# Substitutions in a minibinder against catechol 2,3-dioxygenase

The target, catechol 2,3-dioxygenase from an unclassified Variovorax: MSTLKLNRPLRLSHGTLSCRDLAASRRFYEEFLGLDCVEHVAGRAMMIRLGGYWTVVCLPSPREQKLDVHNHWGLDLESRAAVDIARALALQHQEDYGIRRVLPARELHGDYGFYLEDRDGNWWEFQCLGGRDYDDIFRAGDQVRAPEGPRP

The starting binder: MLKNLSRKEKLKALREALALAKEIIRRYGKRVGLTPEEAEEEYEKFAKVFTKEFWENQFGEPYEPEQ

Co-folded model of the target and the binder:
């Protein structure tokens, strides 16, 4: 079924995040997260990406920010083992990268992953998709609402 | 958690996870200037903690080393 669309952008192309120290954050993004970084505006902006056109623009800011896990960037890993290894490495190198929190790995809706709060309060999800990738989800469409369970 | 695996299958999964971790740590060590011997020491420290956690997270049971 076709839905009314008033605007027709070419693509969802980028997001932004804030960090307090470009050099320290670049070490974390490149070394720990495995992302590609380009400081495209010296001292004022750095793009980070992996595997495609979509990018995140990192902007320096001295402000402390308060985010929670609902405001996160997702990283797909190839296996459940890779998720567990990433979490163990995060704990081992927590002080090296200024990682604030490393949450327990858990199962959620068939996926397996954990959340990490970085040195600037940005949240990252390391996950292994369990059975349906995003193309599968969009192909299936909206799900039928499940019956509510018993209430007191 | 992975269901219905034999102990042999669980040990295989563990060995594969440890091999992956070893490769990652060797690449990191080379990048930061560790000798191969220093990188191996880092891997051994990592694996000592990681083995129990991986087993318990993936199989939902206590890790019991072979006797």
């Amino acid at each position: 079924m076709s839905t009314l669309k008033l605007n027709r952008p070419l693509r969802l192309s980028h997001g932004t995040l804030s960090c307090r120290d470009l050099a320290a954050s670049r070490r974390f993004y490149e070394e720990f997260l495995g992302l590609d970084c380009v400081e495209h505006v010296a001292g004022r902006a750095m793009m980070i990406r992996l595997g495609g056109y979509w990018t995140v623009v990192c902007l320096p800011s001295p402000r402390e920010q308060k985010l929670d896990v609902h405001n996160h960037w997702g990283l797909d890993l190839e296996s459940r083992a890779a998720v567990d290894i990433a979490r163990a490495l995060a704990l081992q190198h927590q002080e090296d990268y200024g990682i604030r929190r490393v949450l327990p790995a858990r199962e959620l809706h068939g996926d397996y992953g954990f959340y990490l709060e970085d040195r600037d309060g940005n949240w990252w999800e390391f996950q292994c998709l369990g059975g349906r990738d995003y193309d599968d989800i969009f192909r299936a469409g909206d799900q039928v609402r499940a019956p509510e369970g018993p209430r007191p | 958690m992975l269901k219905n695996l034999s102990r042999k299958e669980k040990l295989k999964a563990l060995r594969e996870a440890l091999a992956l971790a070893k490769e990652i740590i060797r690449r990191y060590g080379k990048r930061v200037g560790l000798t191969p011997e220093e990188a191996e020491e880092e891997y051994e420290k990592f694996a000592k903690v990681f083995t129990k956690e991986f087993w318990e997270n993936q199989f939902g049971e206590p890790y019991e080393p072979e006797q």

Nothing was measured in the laboratory; all structures and effects on binding are computed predictions.

## Variant 1: Tyr28 to Thr, Phe46 to His

With Tyr28 to Thr and Phe46 to His applied to the binder, predicted binding went down sharply. Tyr28, on the binder's first helix, had rested against target His93, while Phe46, on the second, had covered target Ile85, Ala88 and Leu89. No reliable complex emerged, but the smaller, polar replacements probably covered these residues poorly. The starting design remained the current lead.

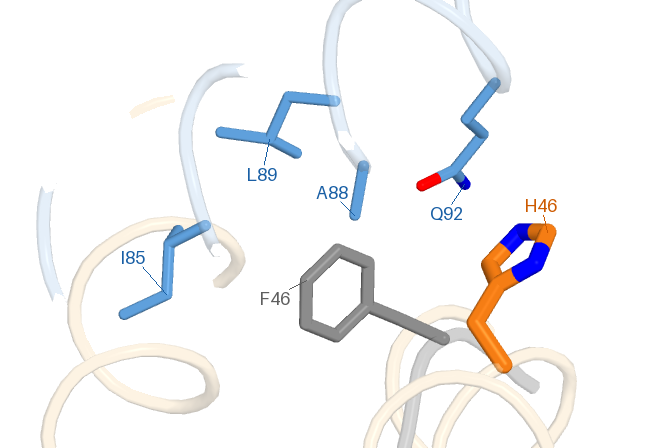
Phe46 to His, overlaid on the earlier pose near target Ile85, Ala88 and Leu89, with the old side chain gray, the new one orange and target residues blue. Only one of the repeated predictions is pictured each time, with dashes for its possible hydrogen bonds; the description keeps to bonds found in a majority of the models.

## Variant 2: Leu2 to Phe, Ala17 to Glu, Phe54 to Val

Modelled engagement of the target waned greatly with these substitutions, leaving no dependable pose. Binder Phe54, on the second helix, had lain against target Ala81 and Asp84. Binder Ala17 had grazed target Ala81 and Ile85, and binder Leu2 had brushed target Arg80. Valine may have lacked reach, or glutamate may have brought charge too near a nonpolar surface.

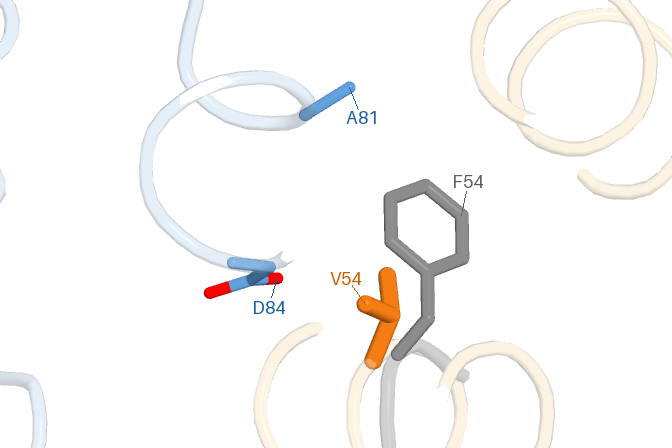
Phe54 to Val, overlaid on the earlier pose near target Ala81 and Asp84.

## Variant 3: Ile24 to Leu, Phe50 to His

Under this variant, interaction was predicted to be strongly disfavoured, and the binder could not be placed reliably. Its Ile24 had only skimmed target Ile85 and Leu89, whereas its Phe50 had pressed against target Asp84 and Ile85. Because leucine preserves hydrophobic character, the polar histidine seemed the likelier cause.

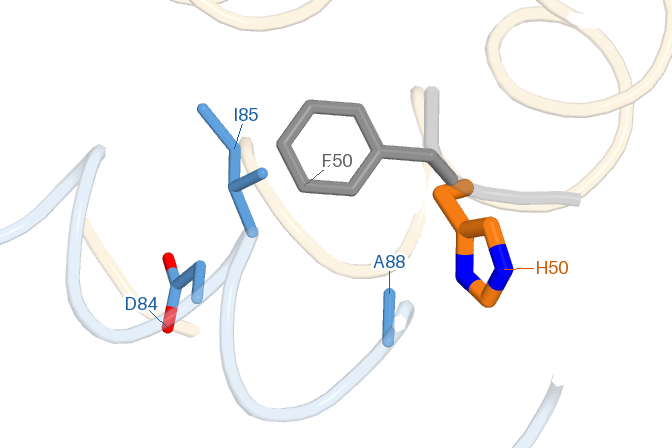
Phe50 to His beside target Asp84, Ile85 and Ala88.

## Variant 4: Met1 to Leu, Glu53 to Tyr, Gln58 to Ile

This variant was predicted to bind far more loosely than the current lead. Binder Gln58 had hydrogen-bonded to target Arg80 and Asp84, but isoleucine, lacking a polar group, merely leaned on Asp84. That loss plausibly outweighed a new hydrogen bond from binder Tyr53 to target Arg87. Position 1 made no lasting contact in either form.

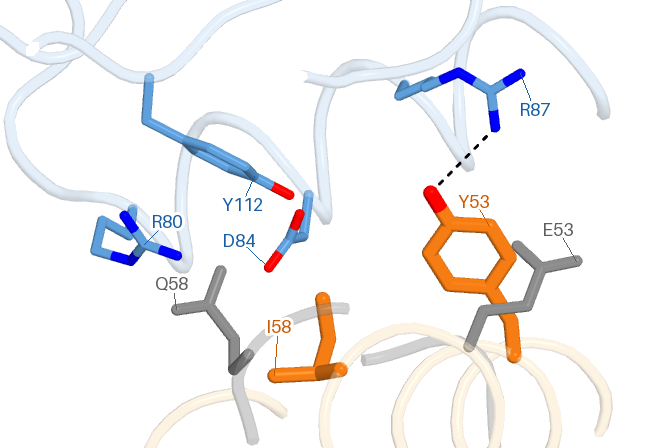
Gln58 to Ile and Glu53 to Tyr near target Arg80, Asp84 and Arg87.

## Variant 5: Tyr28 to Ser, Phe46 to Tyr

When this pair was applied, computed binding fell steeply, with no trustworthy pose. Serine removed the ring that had met target His93. Tyrosine kept a ring at binder position 46 but added a hydroxyl, which may have been costly to bury against target Ile85, Ala88 and Leu89.

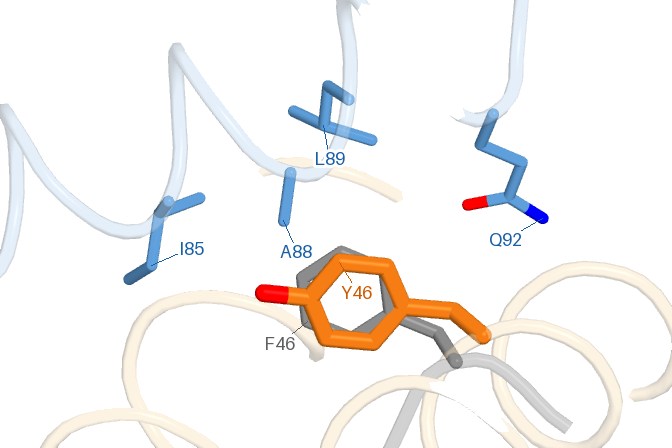
Phe46 to Tyr beside target Ile85, Ala88, Leu89 and Gln92.

## Variant 6: Tyr28 to Phe, Glu42 to Arg, Phe50 to Tyr

Predicted engagement by this variant weakened greatly, and its contacts could not be established. The binder lost a hydroxyl near target His93, reversed a charge near target Gln92 and gained a hydroxyl near target Asp84 and Ile85. Added polarity at position 50 was again a possible, though unisolated, cause.

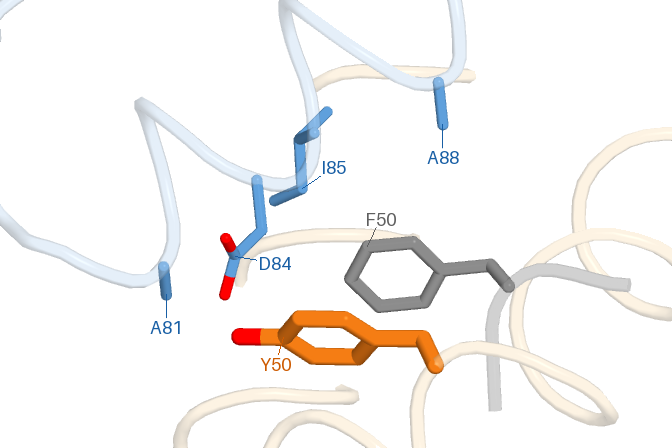
Phe50 to Tyr beside target Ala81, Asp84, Ile85 and Ala88.

## Variant 7: Ala17 to Met, Phe54 to His

Under these substitutions, modelled interaction was essentially unaffected. On the binder's first helix, the longer Met17 settled against target Ala81 and Ile85. However, binder His54 only grazed target Asp84, and binder Gln58 lost its hydrogen bonds to target Arg80 and Asp84. Gains and losses may have cancelled, and neither substitution was kept.

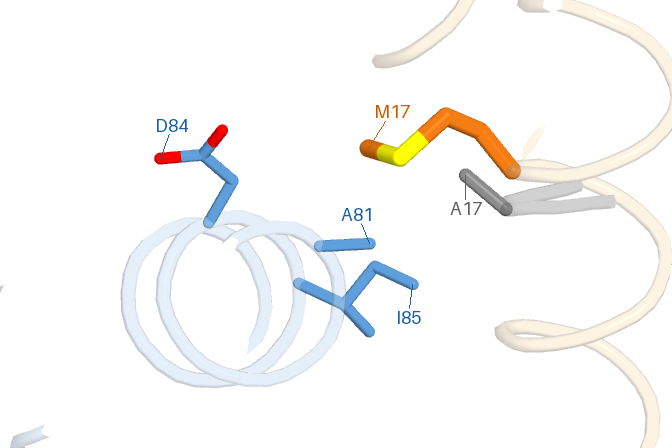
Ala17 to Met beside target Ala81, Asp84 and Ile85.

## Variant 8: Lys8 to Glu, Tyr28 to Arg, Glu44 to Arg

This variant was predicted to bind more tightly than the current lead. Binder Arg28 preserved the packing against target His93 while adding a salt bridge to target Asp96 and a hydrogen bond to target Tyr97. Arginine's long stem and charged tip appeared to suit this mixed surface. Binder Glu53 also paired with target Arg87. Positions 8 and 44 made no steady contact, though indirect contributions remained possible. All three substitutions were carried forward.

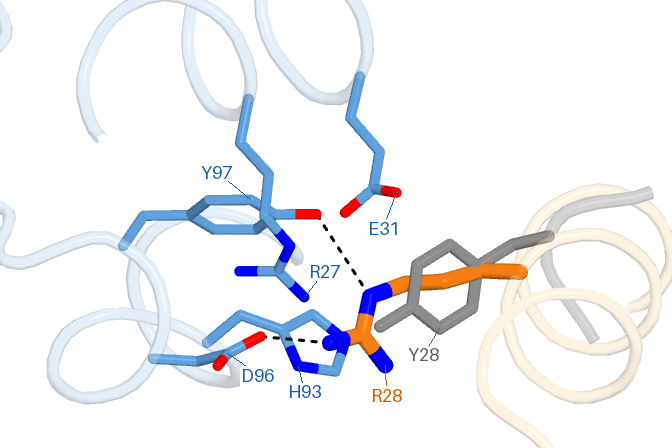
Tyr28 to Arg beside target His93, Asp96 and Tyr97.

## Variant 9: Leu20 to Lys, Phe46 to Trp, Gln58 to Arg

With these substitutions, binding was expected to drop sharply, and no credible complex was obtained. Each carried a plausible cost. Lysine put charge where leucine had met target Ile85, tryptophan enlarged a ring already fitted against the target helix, and arginine replaced a hydrogen-bond partner of target Arg80 with a like charge.

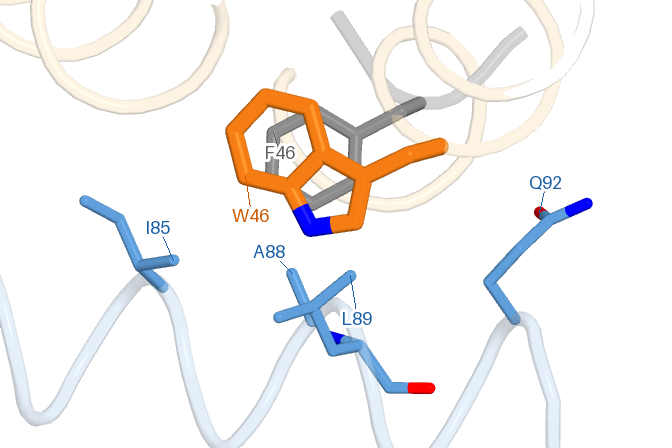
Phe46 to Trp beside target Ile85, Ala88, Leu89 and Gln92.

## Variant 10: Arg26 to Gln, Glu56 to Tyr

Predicted engagement intensified with this pair, and both substitutions joined the current lead. Neither helical position touched the target steadily, before or after. Elsewhere, binder Asn57 gained a hydrogen bond to target Asp84, while binder Ile25 and Phe46 lost packing against target Leu89 and Ile85, respectively. The contacts did not clearly explain the gain.

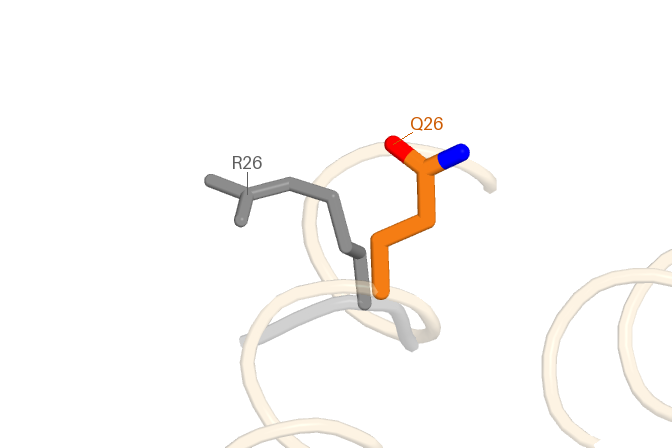
Arg26 to Gln, with no target residue close enough to be drawn.

## Variant 11: Arg28 to Lys, Glu42 to Lys, Phe54 to Arg

Under this variant, computed interaction was heavily disfavoured and the pose uncertain. The shorter lysine at binder position 28 may have reproduced arginine's contacts with target His93 and Asp96 poorly. Position 42 reversed its charge near target Gln92, and position 54 lost the ring that had covered target Ala81 and Asp84. Any of these could have contributed.

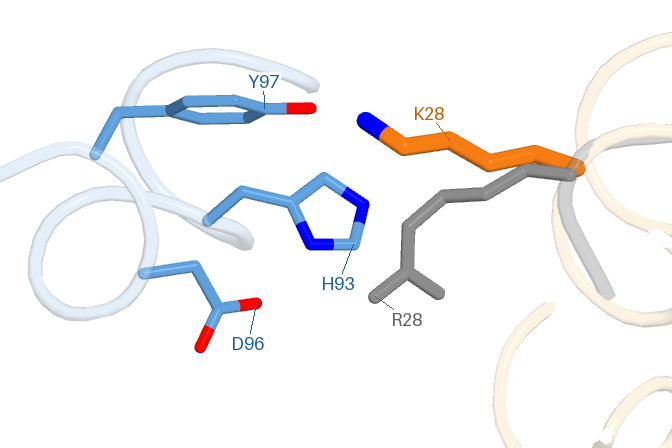
Arg28 to Lys, overlaid on the earlier pose near target His93, Asp96 and Tyr97.

## Variant 12: Glu42 to Ala, Phe46 to His

This variant was modelled as a far looser binder than the current lead, without a reliable placement. Binder Glu42 had only brushed target Gln92 and His93, whereas binder Phe46 had sat against target Ala88, Leu89 and Gln92. As in variant 1, suspicion fell on replacing a hydrophobic ring with a polar one.

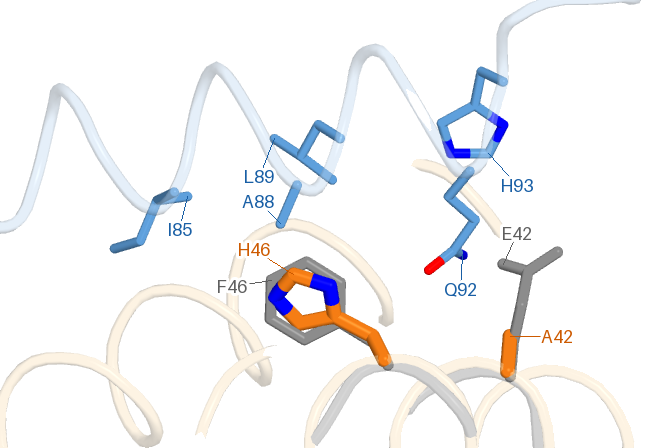
Phe46 to His and Glu42 to Ala, overlaid on the earlier pose near target Ala88, Leu89, Gln92 and His93.

## Variant 13: Asn57 to Ser, Gln58 to Trp

Once these second-helix substitutions were applied, predicted binding went down. Binder Ser57 hydrogen-bonded to target Arg80 but lacked asparagine's bonds to target Asp84 and Tyr112. Binder Trp58 lay against target Arg80 and Ala81 and still bonded to Asp84. Its bulk may have displaced neighbours, since binder Phe54 lost its packing and binder Glu53 its salt bridge.

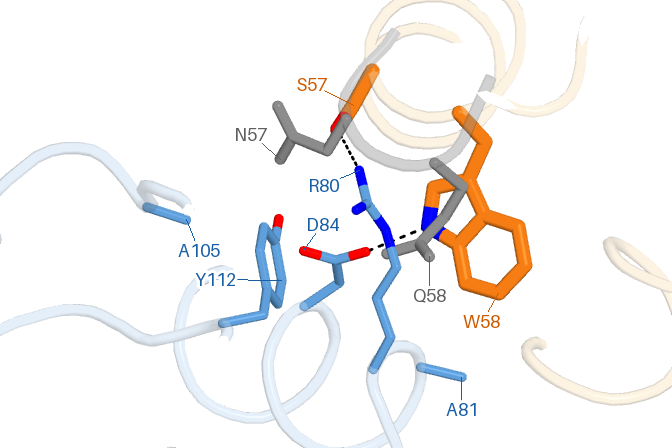
Gln58 to Trp and Asn57 to Ser near target Arg80, Ala81, Asp84 and Tyr112.

## Variant 14: Phe50 to His, Asn57 to His

Modelled engagement by this variant waned severely. Binder His57 kept asparagine's hydrogen bonds and added packing against target Asp84 and Tyr112. Binder His50, however, left target Asp84 and Ile85 for Ala88, and binder Gln58 lost hold of target Arg80. This again suggested that position 50 needed a nonpolar side chain.

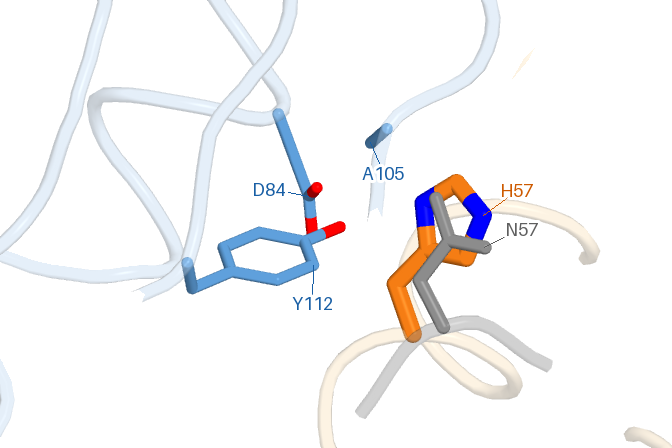
Asn57 to His beside target Asp84, Ala105 and Tyr112.

## Variant 15: Leu2 to Val, Glu42 to Arg

Under this pair, interaction was predicted to be disfavoured. Binder Arg42 formed a backbone hydrogen bond with target Gln92, binder Arg28 regained its bond to target Tyr97, and position 2 still made no steady contact. These contacts did not account for the decline.

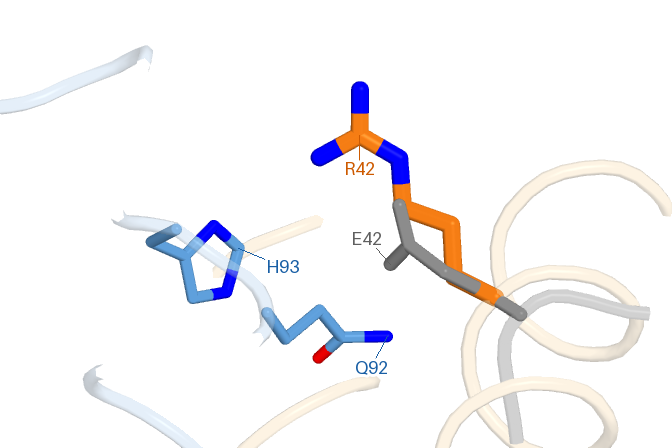
Glu42 to Arg beside target Gln92 and His93.

## Variant 16: Ala21 to Val, Phe46 to Tyr, Gln58 to Glu

This variant was expected to bind much more loosely than the current lead, and its pose was unresolved. Branched valine may have crowded target Ile85, where binder Ala21 had fitted. Tyrosine again brought a hydroxyl to a largely nonpolar patch, and glutamate risked repulsion from target Asp84.

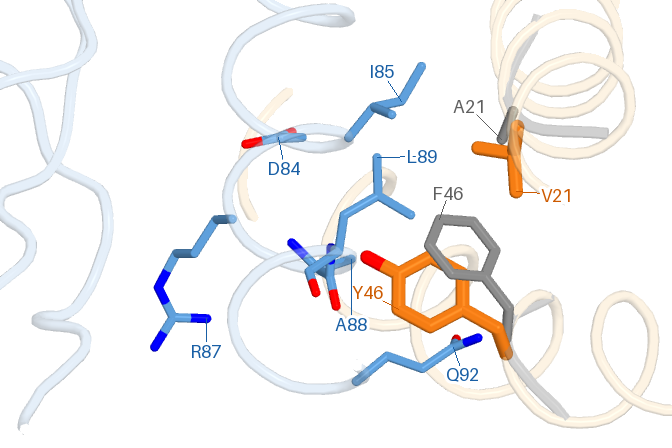
Phe46 to Tyr and Ala21 to Val, overlaid on the earlier pose near target Ile85, Ala88 and Leu89.

## Variant 17: Leu2 to Arg, Phe50 to Leu

With these substitutions applied, predicted binding went up, and both were kept. Binder Leu50 maintained the packing against target Asp84 and Ile85 with less bulk, perhaps letting its helix settle. Binder Phe46 traded target Gln92 for Ile85, and binder Glu42 and Gln58 gained hydrogen bonds to target Gln92 and Tyr112, respectively. On the other hand, binder Arg28 lost its salt bridge, and Arg2, in a binder loop, sat near the like charge of target Arg80. Leucine therefore seemed the likelier contributor, although it was not tested alone.

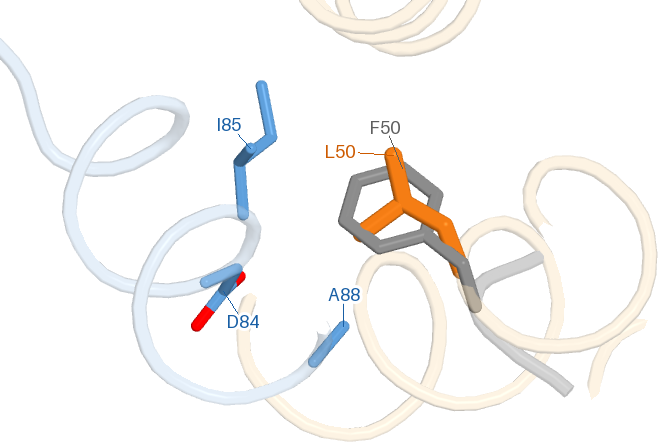
Phe50 to Leu beside target Asp84, Ile85 and Ala88.

## Variant 18: Arg2 to Leu, Leu50 to Phe, Glu53 to Asp

Computed engagement by this variant waned. Binder Phe50 touched target Ala88 as well as Asp84 and Ile85, and binder Leu2 removed the charge near target Arg80, yet the hydrogen bonds just gained by binder Glu42 and Gln58 disappeared. The shorter Asp53 scarcely reached target Arg87, losing the salt bridge. The two reversions and the shortening could not be weighed separately.

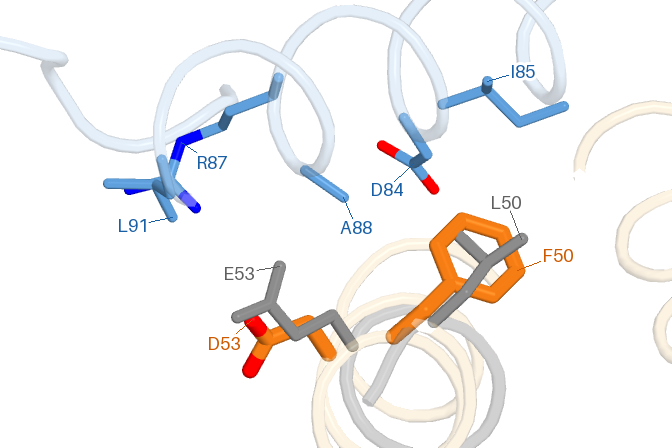
Leu50 to Phe and Glu53 to Asp near target Asp84, Ile85, Arg87 and Ala88.

## The final design and what the predictions favoured

Variant 17 was the best design, predicted to bind far better than the start, with a confidently modelled interface. It carried Leu2 to Arg, Lys8 to Glu, Arg26 to Gln, Tyr28 to Arg, Glu44 to Arg, Phe50 to Leu and Glu56 to Tyr.

Its sequence: MRKNLSREEKLKALREALALAKEIIQRRGKRVGLTPEEAEEEYRKFAKVLTKEFWYNQFGEPYEPEQ

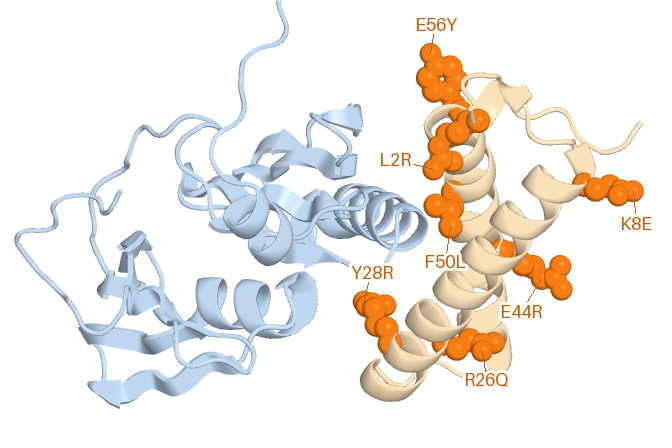
The whole final complex, with the target pale blue, the binder pale orange and side chains that differ from the start as orange spheres.

The predictions favoured nonpolar cover for the target helix from Ala81 to Leu89, centred on Ile85 and supplied by binder Leu20, Ala21, Phe46, Leu50 and Phe54. Around this core, they favoured arginine at binder position 28 against target His93, glutamates at 42 and 53 reaching target Gln92 and Arg87, and amides at 57 and 58 hydrogen-bonding among target Arg80, Asp84 and Tyr112.

Because substitutions always came in groups, the features to avoid were inferred. Predicted binding suffered in variants with histidine, tyrosine or tryptophan at binder position 46, polar rings at 50, charges at 17 or 20, a positive charge at 42, or valine or arginine at 54, and with every tested replacement of Glu53 or Gln58.